The target is a bacterial DUF5348 domain-containing protein.

Target sequence: MLKEGYLFLNDGKRFAIDGYYWTCGDSIEIYDDGEWLKGRIEANNDGQYYATDGLWVIYLKEGLKVRAVD

Starting nanobody, numbered sequentially rather than by an antibody scheme: QVQLQESGGGLVQAGESLRLSCAASGGTLSDYAMGWFRQAPGKEREFVASIIWDPPFTYAMDFVKGRFTISRDNSKNTLYLQMNSLKPEDTAVYYCAAGSNTSWRPRDSSYFYWGQGTQVTVSS

Folding the sequences together gives this model.
Amino acid sequence: MLKEGYLFLNDGKRFAIDGYYWTCGDSIEIYDDGEWLKGRIEANNDGQYYATDGLWVIYLKEGLKVRAVD
Amino acid sequence: QVQLQESGGGLVQAGESLRLSCAASGGTLSDYAMGWFRQAPGKEREFVASIIWDPPFTYAMDFVKGRFTISRDNSKNTLYLQMNSLKPEDTAVYYCAAGSNTSWRPRDSSYFYWGQGTQVTVSS
């Protein structure tokens, strides 16, 4: 079952939803403009997380609608 | 608030090259994802190429890949599009655009500021 929710920063500075959190290399789906976009988490040199599949880039922030990928 | 001005368009023969310039004022290029779009008469505006500073990434659509190169000169706050091996199908108004560095997709809605456009006409 896919877990779906709105991102928040947990106490460990990971982006999370209820019952799930992401780190570098994890797959994530982000809801953007009516579409689910599948990508992988990466970090820039300043330690800021973004998701990408090589065709788009979305920096993670609180409030993004996301879901876990099985 | 960011103002963009394109230049370098004109009439050329098929197979020739042009370099388009986009001068930015009221903001710094490296704060934005920068892109080029084009619109031919009677067609929808289409994405051509983009450059993002962080992560450092350039992307060009397949129909121009290998022929067009996007680049920048930060000291002049100017974006370029080098267009080689031009074809009549490349005839269009070319637009420079600036958009989000943090939520970027190769589409119009990712861009907030637009130039007025510069006409490129390629005759056979």
């Amino acid at each position: 079952m896919l877990k779906e929710g709105y991102l928040f920063l947990n106490d460990g500075k990971r982006f999370a939803i209820d019952g799930y959190y992401w780190t570098c290399g994890d797959s994530i789906e982000i809801y953007d403009d009516g579409e689910w976009l599948k990508g992988r988490i990466e970090a820039n040199n300043d330690g800021q997380y973004y998701a990408t599949d090589g065709l788009w880039v979305i920096y993670l922030k609180e409030g993004l609608k996301v879901r876990a990928v099985d | 608030q960011v103002q963009l001005q394109e230049s370098g368009g004109g009439l050329v023969q098929a197979g020739e090259s042009l370099r388009l310039s986009c001068a930015a004022s009221g903001g710094t290029l490296s704060d934005y994802a920068m892109g080029w779009f084009r619109q031919a008469p009677g067609k929808e505006r289409e994405f051509v190429a983009s450059i993002i500073w962080d992560p450092p990434f350039t992307y060009a659509m397949d129909f121009v890949k290998g022929r067009f190169t996007i680049s920048r000169d930060n000291s002049k706050n100017t974006l370029y599009l080098q267009m080689n091996s031009l074809k009549p199908e490349d005839t269009a108004v070319y637009y420079c655009a600036a958009g989000s560095n943090t939520s970027w997709r190769p589409r119009d809605s990712s861009y907030f500021y637009w130039g007025q456009g510069t006409q490129v006409t390629v005759s056979s």

Every structure and outcome here is a prediction, with no binding measurements behind it.

What happens when the binder's CDR3 takes the change R107S?

Result: Predicted binding is weaker, so the starting design remains the baseline. Arg107 forms a salt bridge with the target's Asp33, which a short, neutral serine cannot do. The candidate has no reliable pose, so blaming the lost charge is an inference.

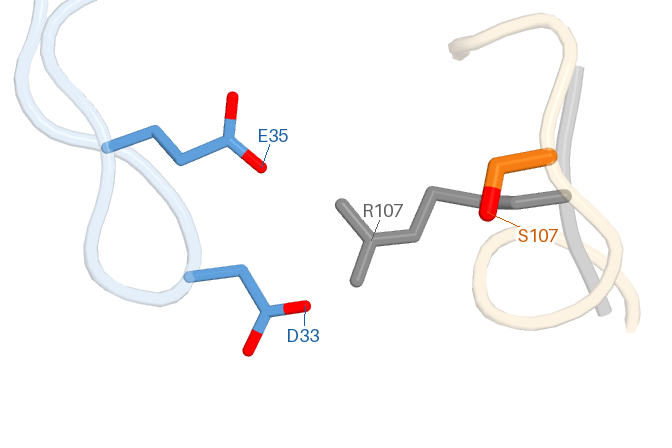
R107S near target Asp33 and Glu35, with the old side chain gray, the new one orange and target residues blue. Throughout, dashed lines are the polar contacts of just the one model drawn; only those that persist from model to model count as bonds in the text.

How does Y59R/T102L, spanning CDR2 and CDR3, compare?

Result: This is a poorer predicted binder and is set aside. In the baseline, the binder's Tyr59 rests on target Leu55, while Thr102 packs against the target's own Tyr59 and hydrogen-bonds to it backbone to backbone. Arginine may suit a leucine neighbour poorly, but the pose is uncertain and neither change is isolated.

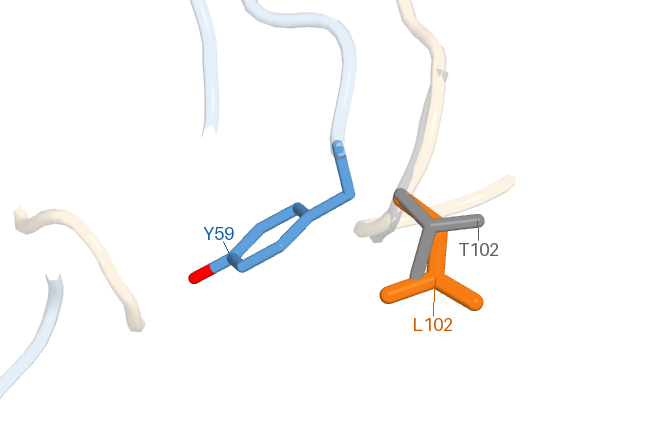
T102L beside target Tyr59.

What does S103K do in CDR3?

Result: Predicted binding is stronger, and this candidate becomes the baseline. Ser103 only grazes target Asp32, Val57 and Ile58. Lysine packs against Asp32 and Ile58 and forms a salt bridge with Asp32, so its reach and positive charge probably both help.

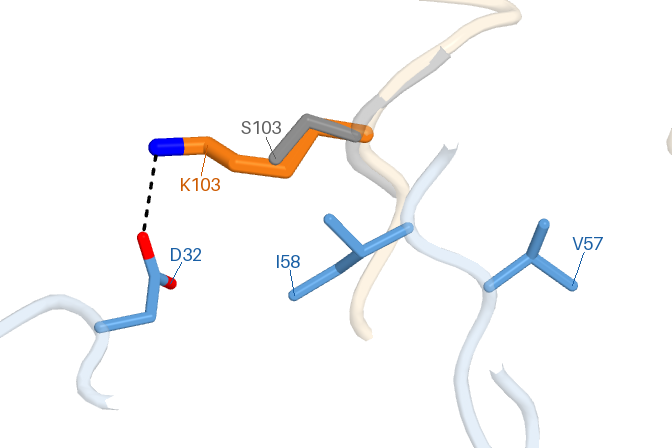
S103K with target Asp32, Val57 and Ile58.

With Lys103 in place, what comes of I52M/W104L?

Result: Predicted binding is improved, and both changes carry forward. Met52 lies against target Val57, as isoleucine did. Leu104 keeps the backbone hydrogen bond to Val57 but gives up tryptophan's packing on target Leu55 and Trp56. Elsewhere, the binder's Arg107 and Ser109 gain hydrogen bonds to target Asp33, while Lys103 leaves target Ile58 and Arg105 loses its bond to the Asp32 backbone. CDR3 may settle more favorably, though neither change can be credited alone.

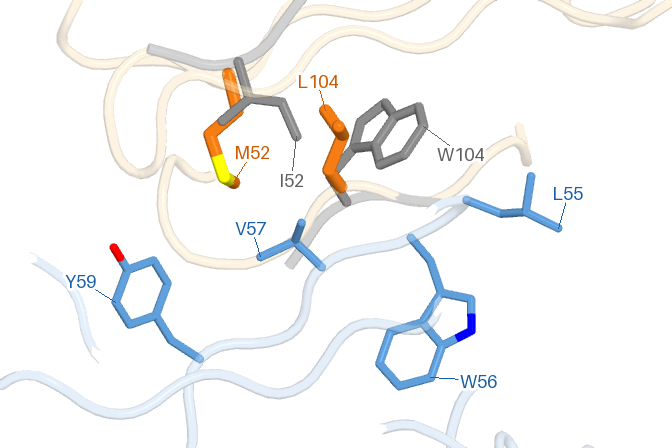
W104L and I52M with target Leu55, Trp56, Val57 and Tyr59.

Where does F57L/Y59R/N101R/R105E leave the design?

Result: Predicted binding is much weaker, and the baseline stands. No dependable pose emerges. The binder's Phe57 and Tyr59 had covered target Leu55, and Asn101 had hardly any contact. R105E is the likeliest culprit, since it puts a negative charge where arginine paired with target Asp32 and Glu35.

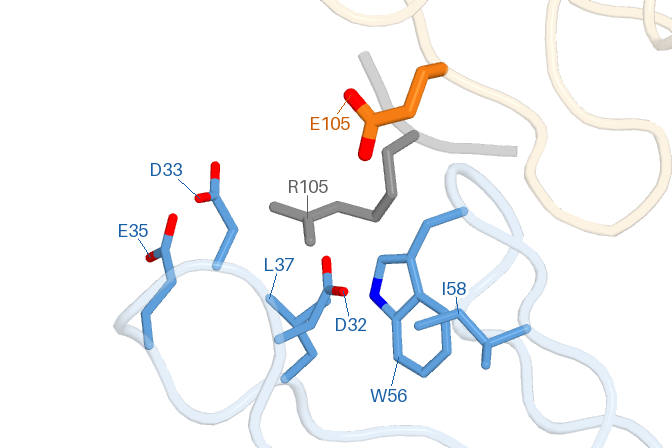
R105E with target Asp32, Glu35, Leu37 and Trp56.

What is the effect of P56N in CDR2?

Result: Predicted binding is sharply reduced, so proline stays. Neither residue holds a steady contact with the target, yet the pose shifts and the binder's Asp54 loses its hydrogen bond and packing with target Asn44. Proline's rigid ring probably shapes the loop so that its neighbours can reach their partners.

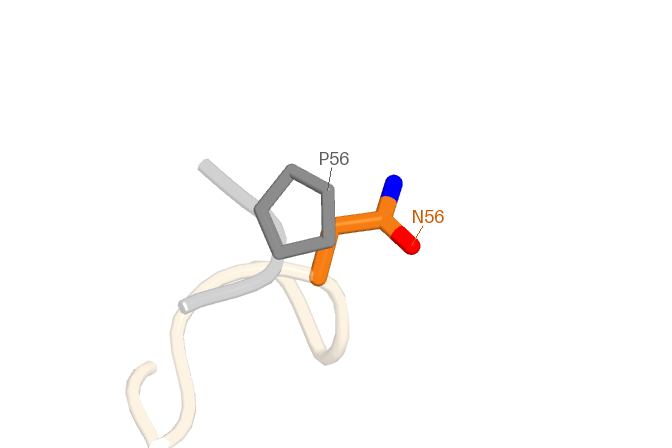
P56N, with no target residue near enough to draw.

And W53S, in the same loop?

Result: Predicted binding is essentially unchanged, and the baseline keeps tryptophan. Neither side chain touches the target consistently, and the large ring appears to have little structural role either.

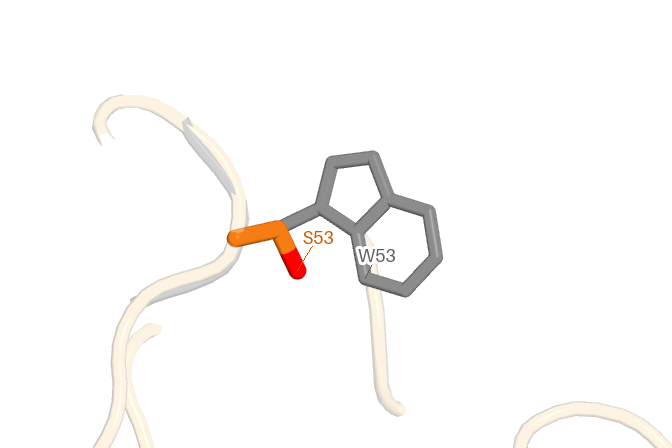
W53S, with no target residue within drawing range.

How does the binder respond to D54E/P55Y/F57L/R107F?

Result: It becomes a far poorer predicted binder, and the changes are dropped. In the baseline, Asp54 hydrogen-bonds to target Asn44, Pro55 nestles against target Tyr50, Val57 and Tyr59, and Phe57 covers target Gly54, Leu55 and Val57. R107F also removes the charge that pairs with target Asp33 and Glu35. Without a trustworthy pose, these possible losses cannot be separated.

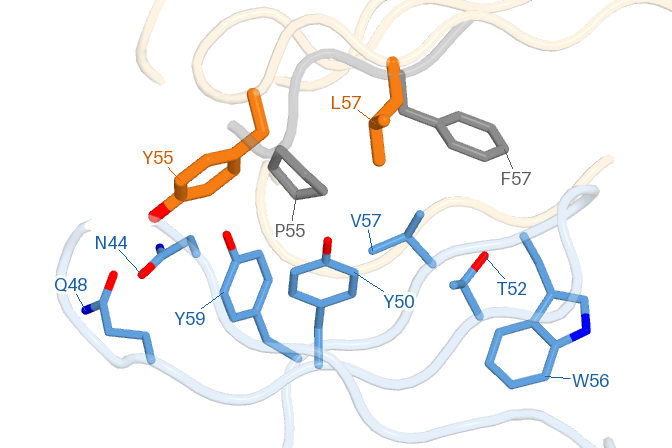
P55Y and F57L, laid onto the baseline's pose, near target Tyr50, Val57 and Tyr59.

What follows from W53S/F57M/T102F/R107K?

Result: This is a better predicted binder and becomes the baseline. The binder's Met57 still meets target Gly54 and Val57, though no longer Leu55. Phe102 keeps the packing and backbone bond with target Tyr59, and Lys107 keeps the salt bridges to target Asp33 and Glu35. A ring at 102 may suit the tyrosine, and W53S alone was neutral, but the contacts do not reveal the source of the gain.

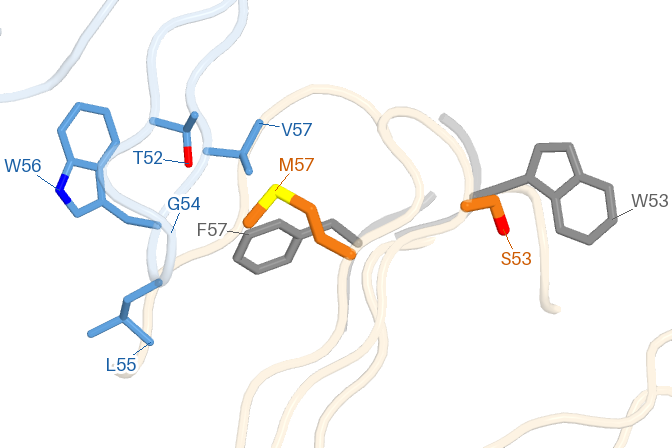
F57M and W53S with target Gly54, Leu55 and Val57.

What difference does P55I make in CDR2?

Result: Predicted binding is greatly reduced, and Pro55 is retained. Isoleucine touches the same target residues, Tyr50, Val57 and Tyr59, and the binder's Met52 and Tyr59 even gain packing. However, Asp54 loses its hydrogen bond to target Asn44 and its backbone bond to target Tyr59, and Met57 leaves target Gly54. This proline, too, seems to set the loop's shape.

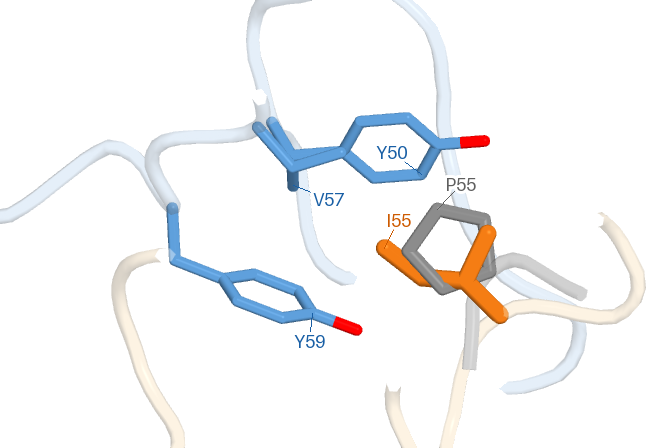
P55I against target Tyr50, Val57 and Tyr59.

How does F102I/K103S/L104F/K107R, all in CDR3, fare?

Result: The baseline holds, as predicted binding is far weaker. Ile102 and Phe104 preserve the backbone bonds to target Tyr59 and Val57. Ser103 gives up the salt bridge to target Asp32, Arg107 pairs with Asp33 but not Glu35, and Ser109 loses its bond to Asp33. A looser hold on this acidic patch is a plausible cause.

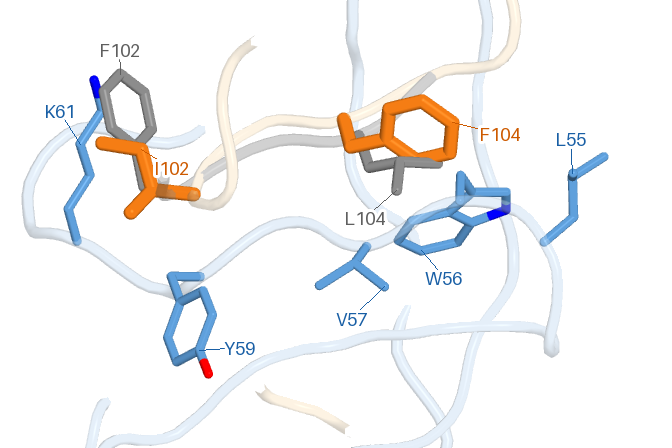
F102I and L104F with target Leu55, Trp56, Val57 and Tyr59.

What about M52S/D54E/F102Y/L104H?

Result: Predicted binding is reduced, and nothing is adopted. Ser52 no longer reaches target Val57. Glu54 still bonds to target Asn44 but loses aspartate's hydrogen bonds to target Tyr59, and Lys107 loses its bond to the target's Asp33 backbone. Tyr102 and His104 keep their backbone pairing, which tentatively points to the CDR2 changes.

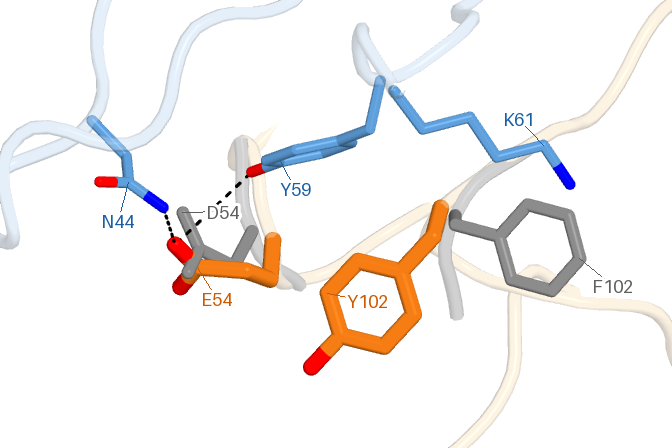
D54E and F102Y near target Asn44, Tyr59 and Lys61.

What does M52Q/M57P/R105G/P106W bring?

Result: The candidate is a much poorer predicted binder and is discarded. Its pose is unresolved. It replaces both methionines lying on target Val57, swaps the proline on target Leu55 for a bulky ring, and removes Arg105's salt bridges. Moving prolines and adding glycine could also reshape both loops.

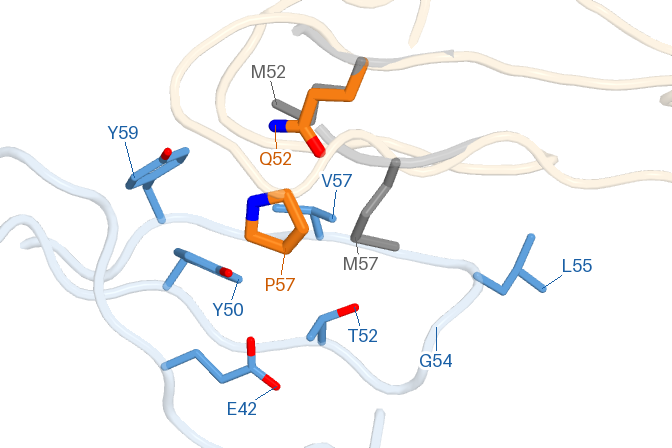
M57P and M52Q, laid onto the baseline's pose, near target Gly54, Leu55 and Val57.

How does D54S/Y59F/L104R/R105I turn out?

Result: Predicted binding is much weaker, leaving the baseline in place. Ser54 loses target Asn44, the binder's Phe59 leaves target Leu55, and Ile105 makes no lasting contact. The pose shifts, Arg104 lies on Leu55, and the backbone bonds from positions 102 and 104 disappear. Scattered new packing apparently cannot replace these polar anchors.

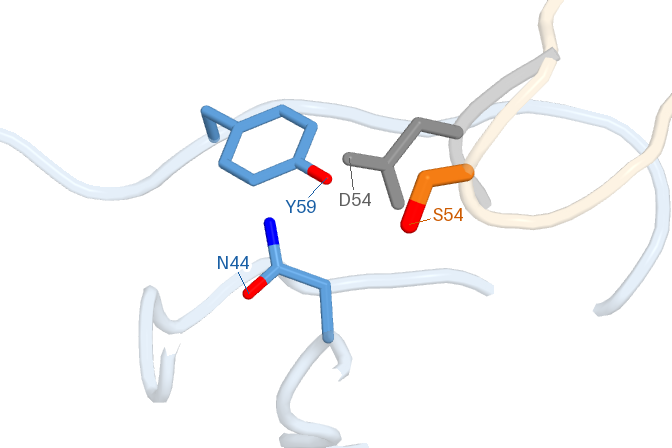
D54S with target Asn44 and Tyr59.

What happens with M52N/D54E/Y59R/L104M?

Result: Predicted binding is heavily reduced, and the candidate is dropped. Met104 keeps its backbone bond, and Arg59 packs on target Gly54 and Leu55 and bonds to the Leu55 backbone. But Asn52 loses target Val57, Glu54 loses the side-chain bond to target Tyr59, and Met57 and Lys107 shed contacts. A small polar residue at 52 may leave the hydrophobic valine poorly covered.

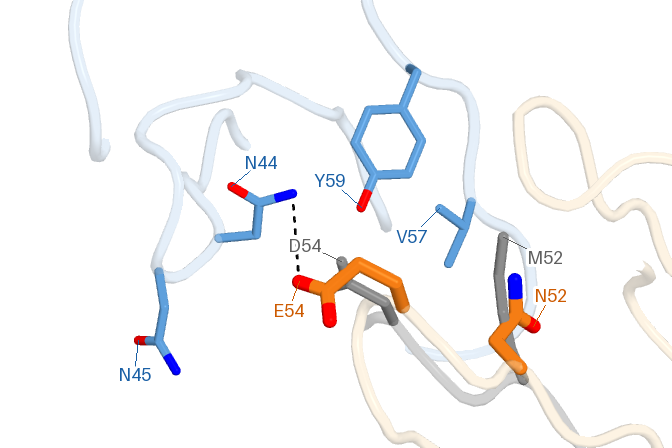
D54E and M52N near target Asn44, Val57 and Tyr59.

What is the outcome of N101A/F102W/K103L/S109K in CDR3?

Result: This is a poorer predicted binder, so the baseline continues. Ala101 and Trp102 meet target Tyr59 much as their predecessors did. Leu103 trades the Asp32 salt bridge for packing on target Ile58. Lys109 gains a salt bridge to target Asp33, while Lys107 loses its bond to that residue's backbone. Charge at 109 seems not to make up for charge at 103.

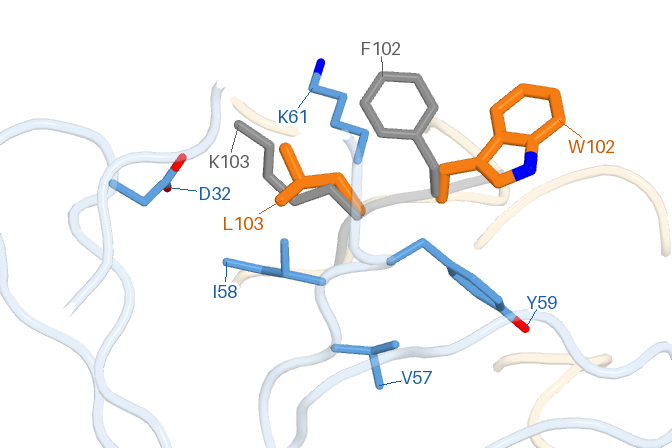
F102W and K103L with target Asp32, Ile58 and Tyr59.

How does the pair D54E/F102M compare?

Result: Predicted binding is weaker, and neither change is kept. Met102 retains phenylalanine's contacts with target Tyr59. Glu54 moves clear of the like-charged target Asp46 but loses the side-chain hydrogen bonds to target Asn44 and Tyr59. Aspartate's shorter reach probably fits better, although losing the ring at 102 may also matter.

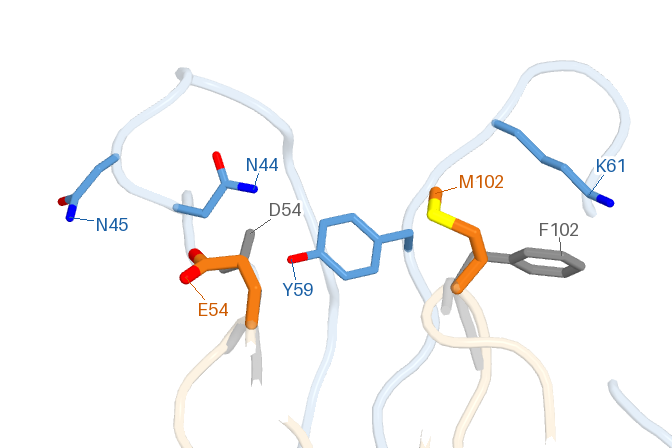
D54E and F102M near target Asn44, Tyr59 and Lys61.

What does K103S/K107R, restoring the starting residues there, do?

Result: Predicted binding is far weaker, so both lysines stay. Arg107 still pairs with target Asp33 and Glu35 but lacks the bond to the Asp33 backbone, and Ser103 forfeits the Asp32 salt bridge. Since S103K helped on its own, its reversal likely explains at least part of the drop.

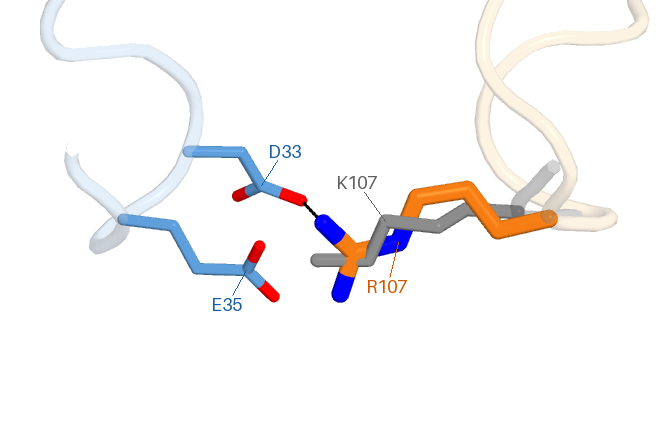
K107R with target Asp33 and Glu35.

How does D54N/F102A/R105L/S109A perform?

Result: It is a far poorer predicted binder and is not adopted. Asn54 lacks aspartate's side-chain hydrogen bonds, Ala102 keeps only its backbone bond, and Ala109 lets go of target Asp33. Leu105 packs on target Trp56 and Ile58 instead of pairing with Asp32 and Glu35, while Lys107 switches from Glu35 to Asp32. The lost polar contacts probably outweigh the new packing.

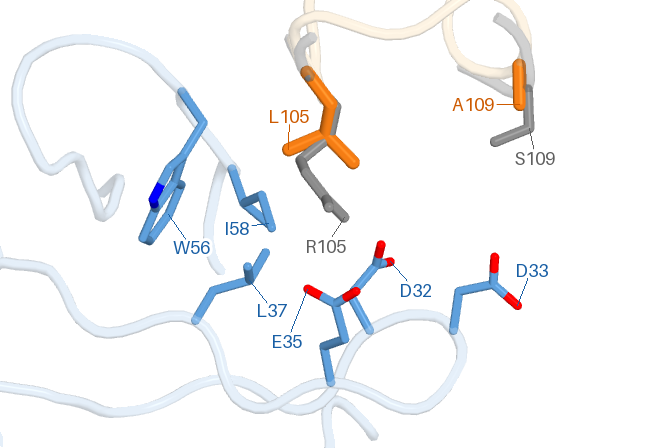
R105L and S109A with target Asp32, Asp33, Glu35 and Trp56.

The best design overall carries I52M/W53S/F57M/T102F/S103K/W104L/R107K. It is a far better predicted binder than the start, and its interface is modelled with confidence.

Final sequence: QVQLQESGGGLVQAGESLRLSCAASGGTLSDYAMGWFRQAPGKEREFVASIMSDPPMTYAMDFVKGRFTISRDNSKNTLYLQMNSLKPEDTAVYYCAAGSNFKLRPKDSSYFYWGQGTQVTVSS

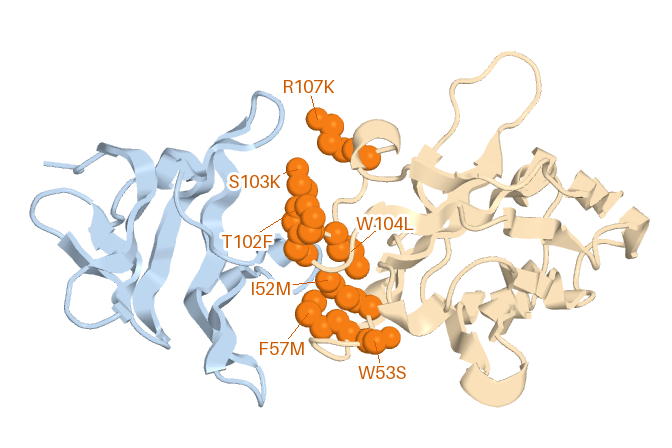
The final complex, with the target pale blue, the binder pale orange and side chains that differ from the start as orange spheres.

The predictions favor a positively charged CDR3 facing the target's Asp32, Asp33 and Glu35. Lys103, Arg105 and Lys107 supply the salt bridges, and Ser109 adds a hydrogen bond. Binder positions 102 and 104 pair through their backbones with target Tyr59 and Val57. Many side chains preserve that pairing, with phenylalanine and leucine in the best design.

In CDR2, the predictions favor hydrophobic residues at 52 and 57 against target Val57, a short aspartate at 54 for target Asn44 and Tyr59, and prolines at 55 and 56. The binder's Phe47, Tyr59 and Pro106 cover target Leu55, while position 53 tolerates serine.

They argue against replacing either CDR2 proline or removing the charge at 103 or 107. Small polar residues at 52 and any replacement of Asp54, Tyr59 or Arg105 in the binder also look unfavorable, though these appear only alongside other changes.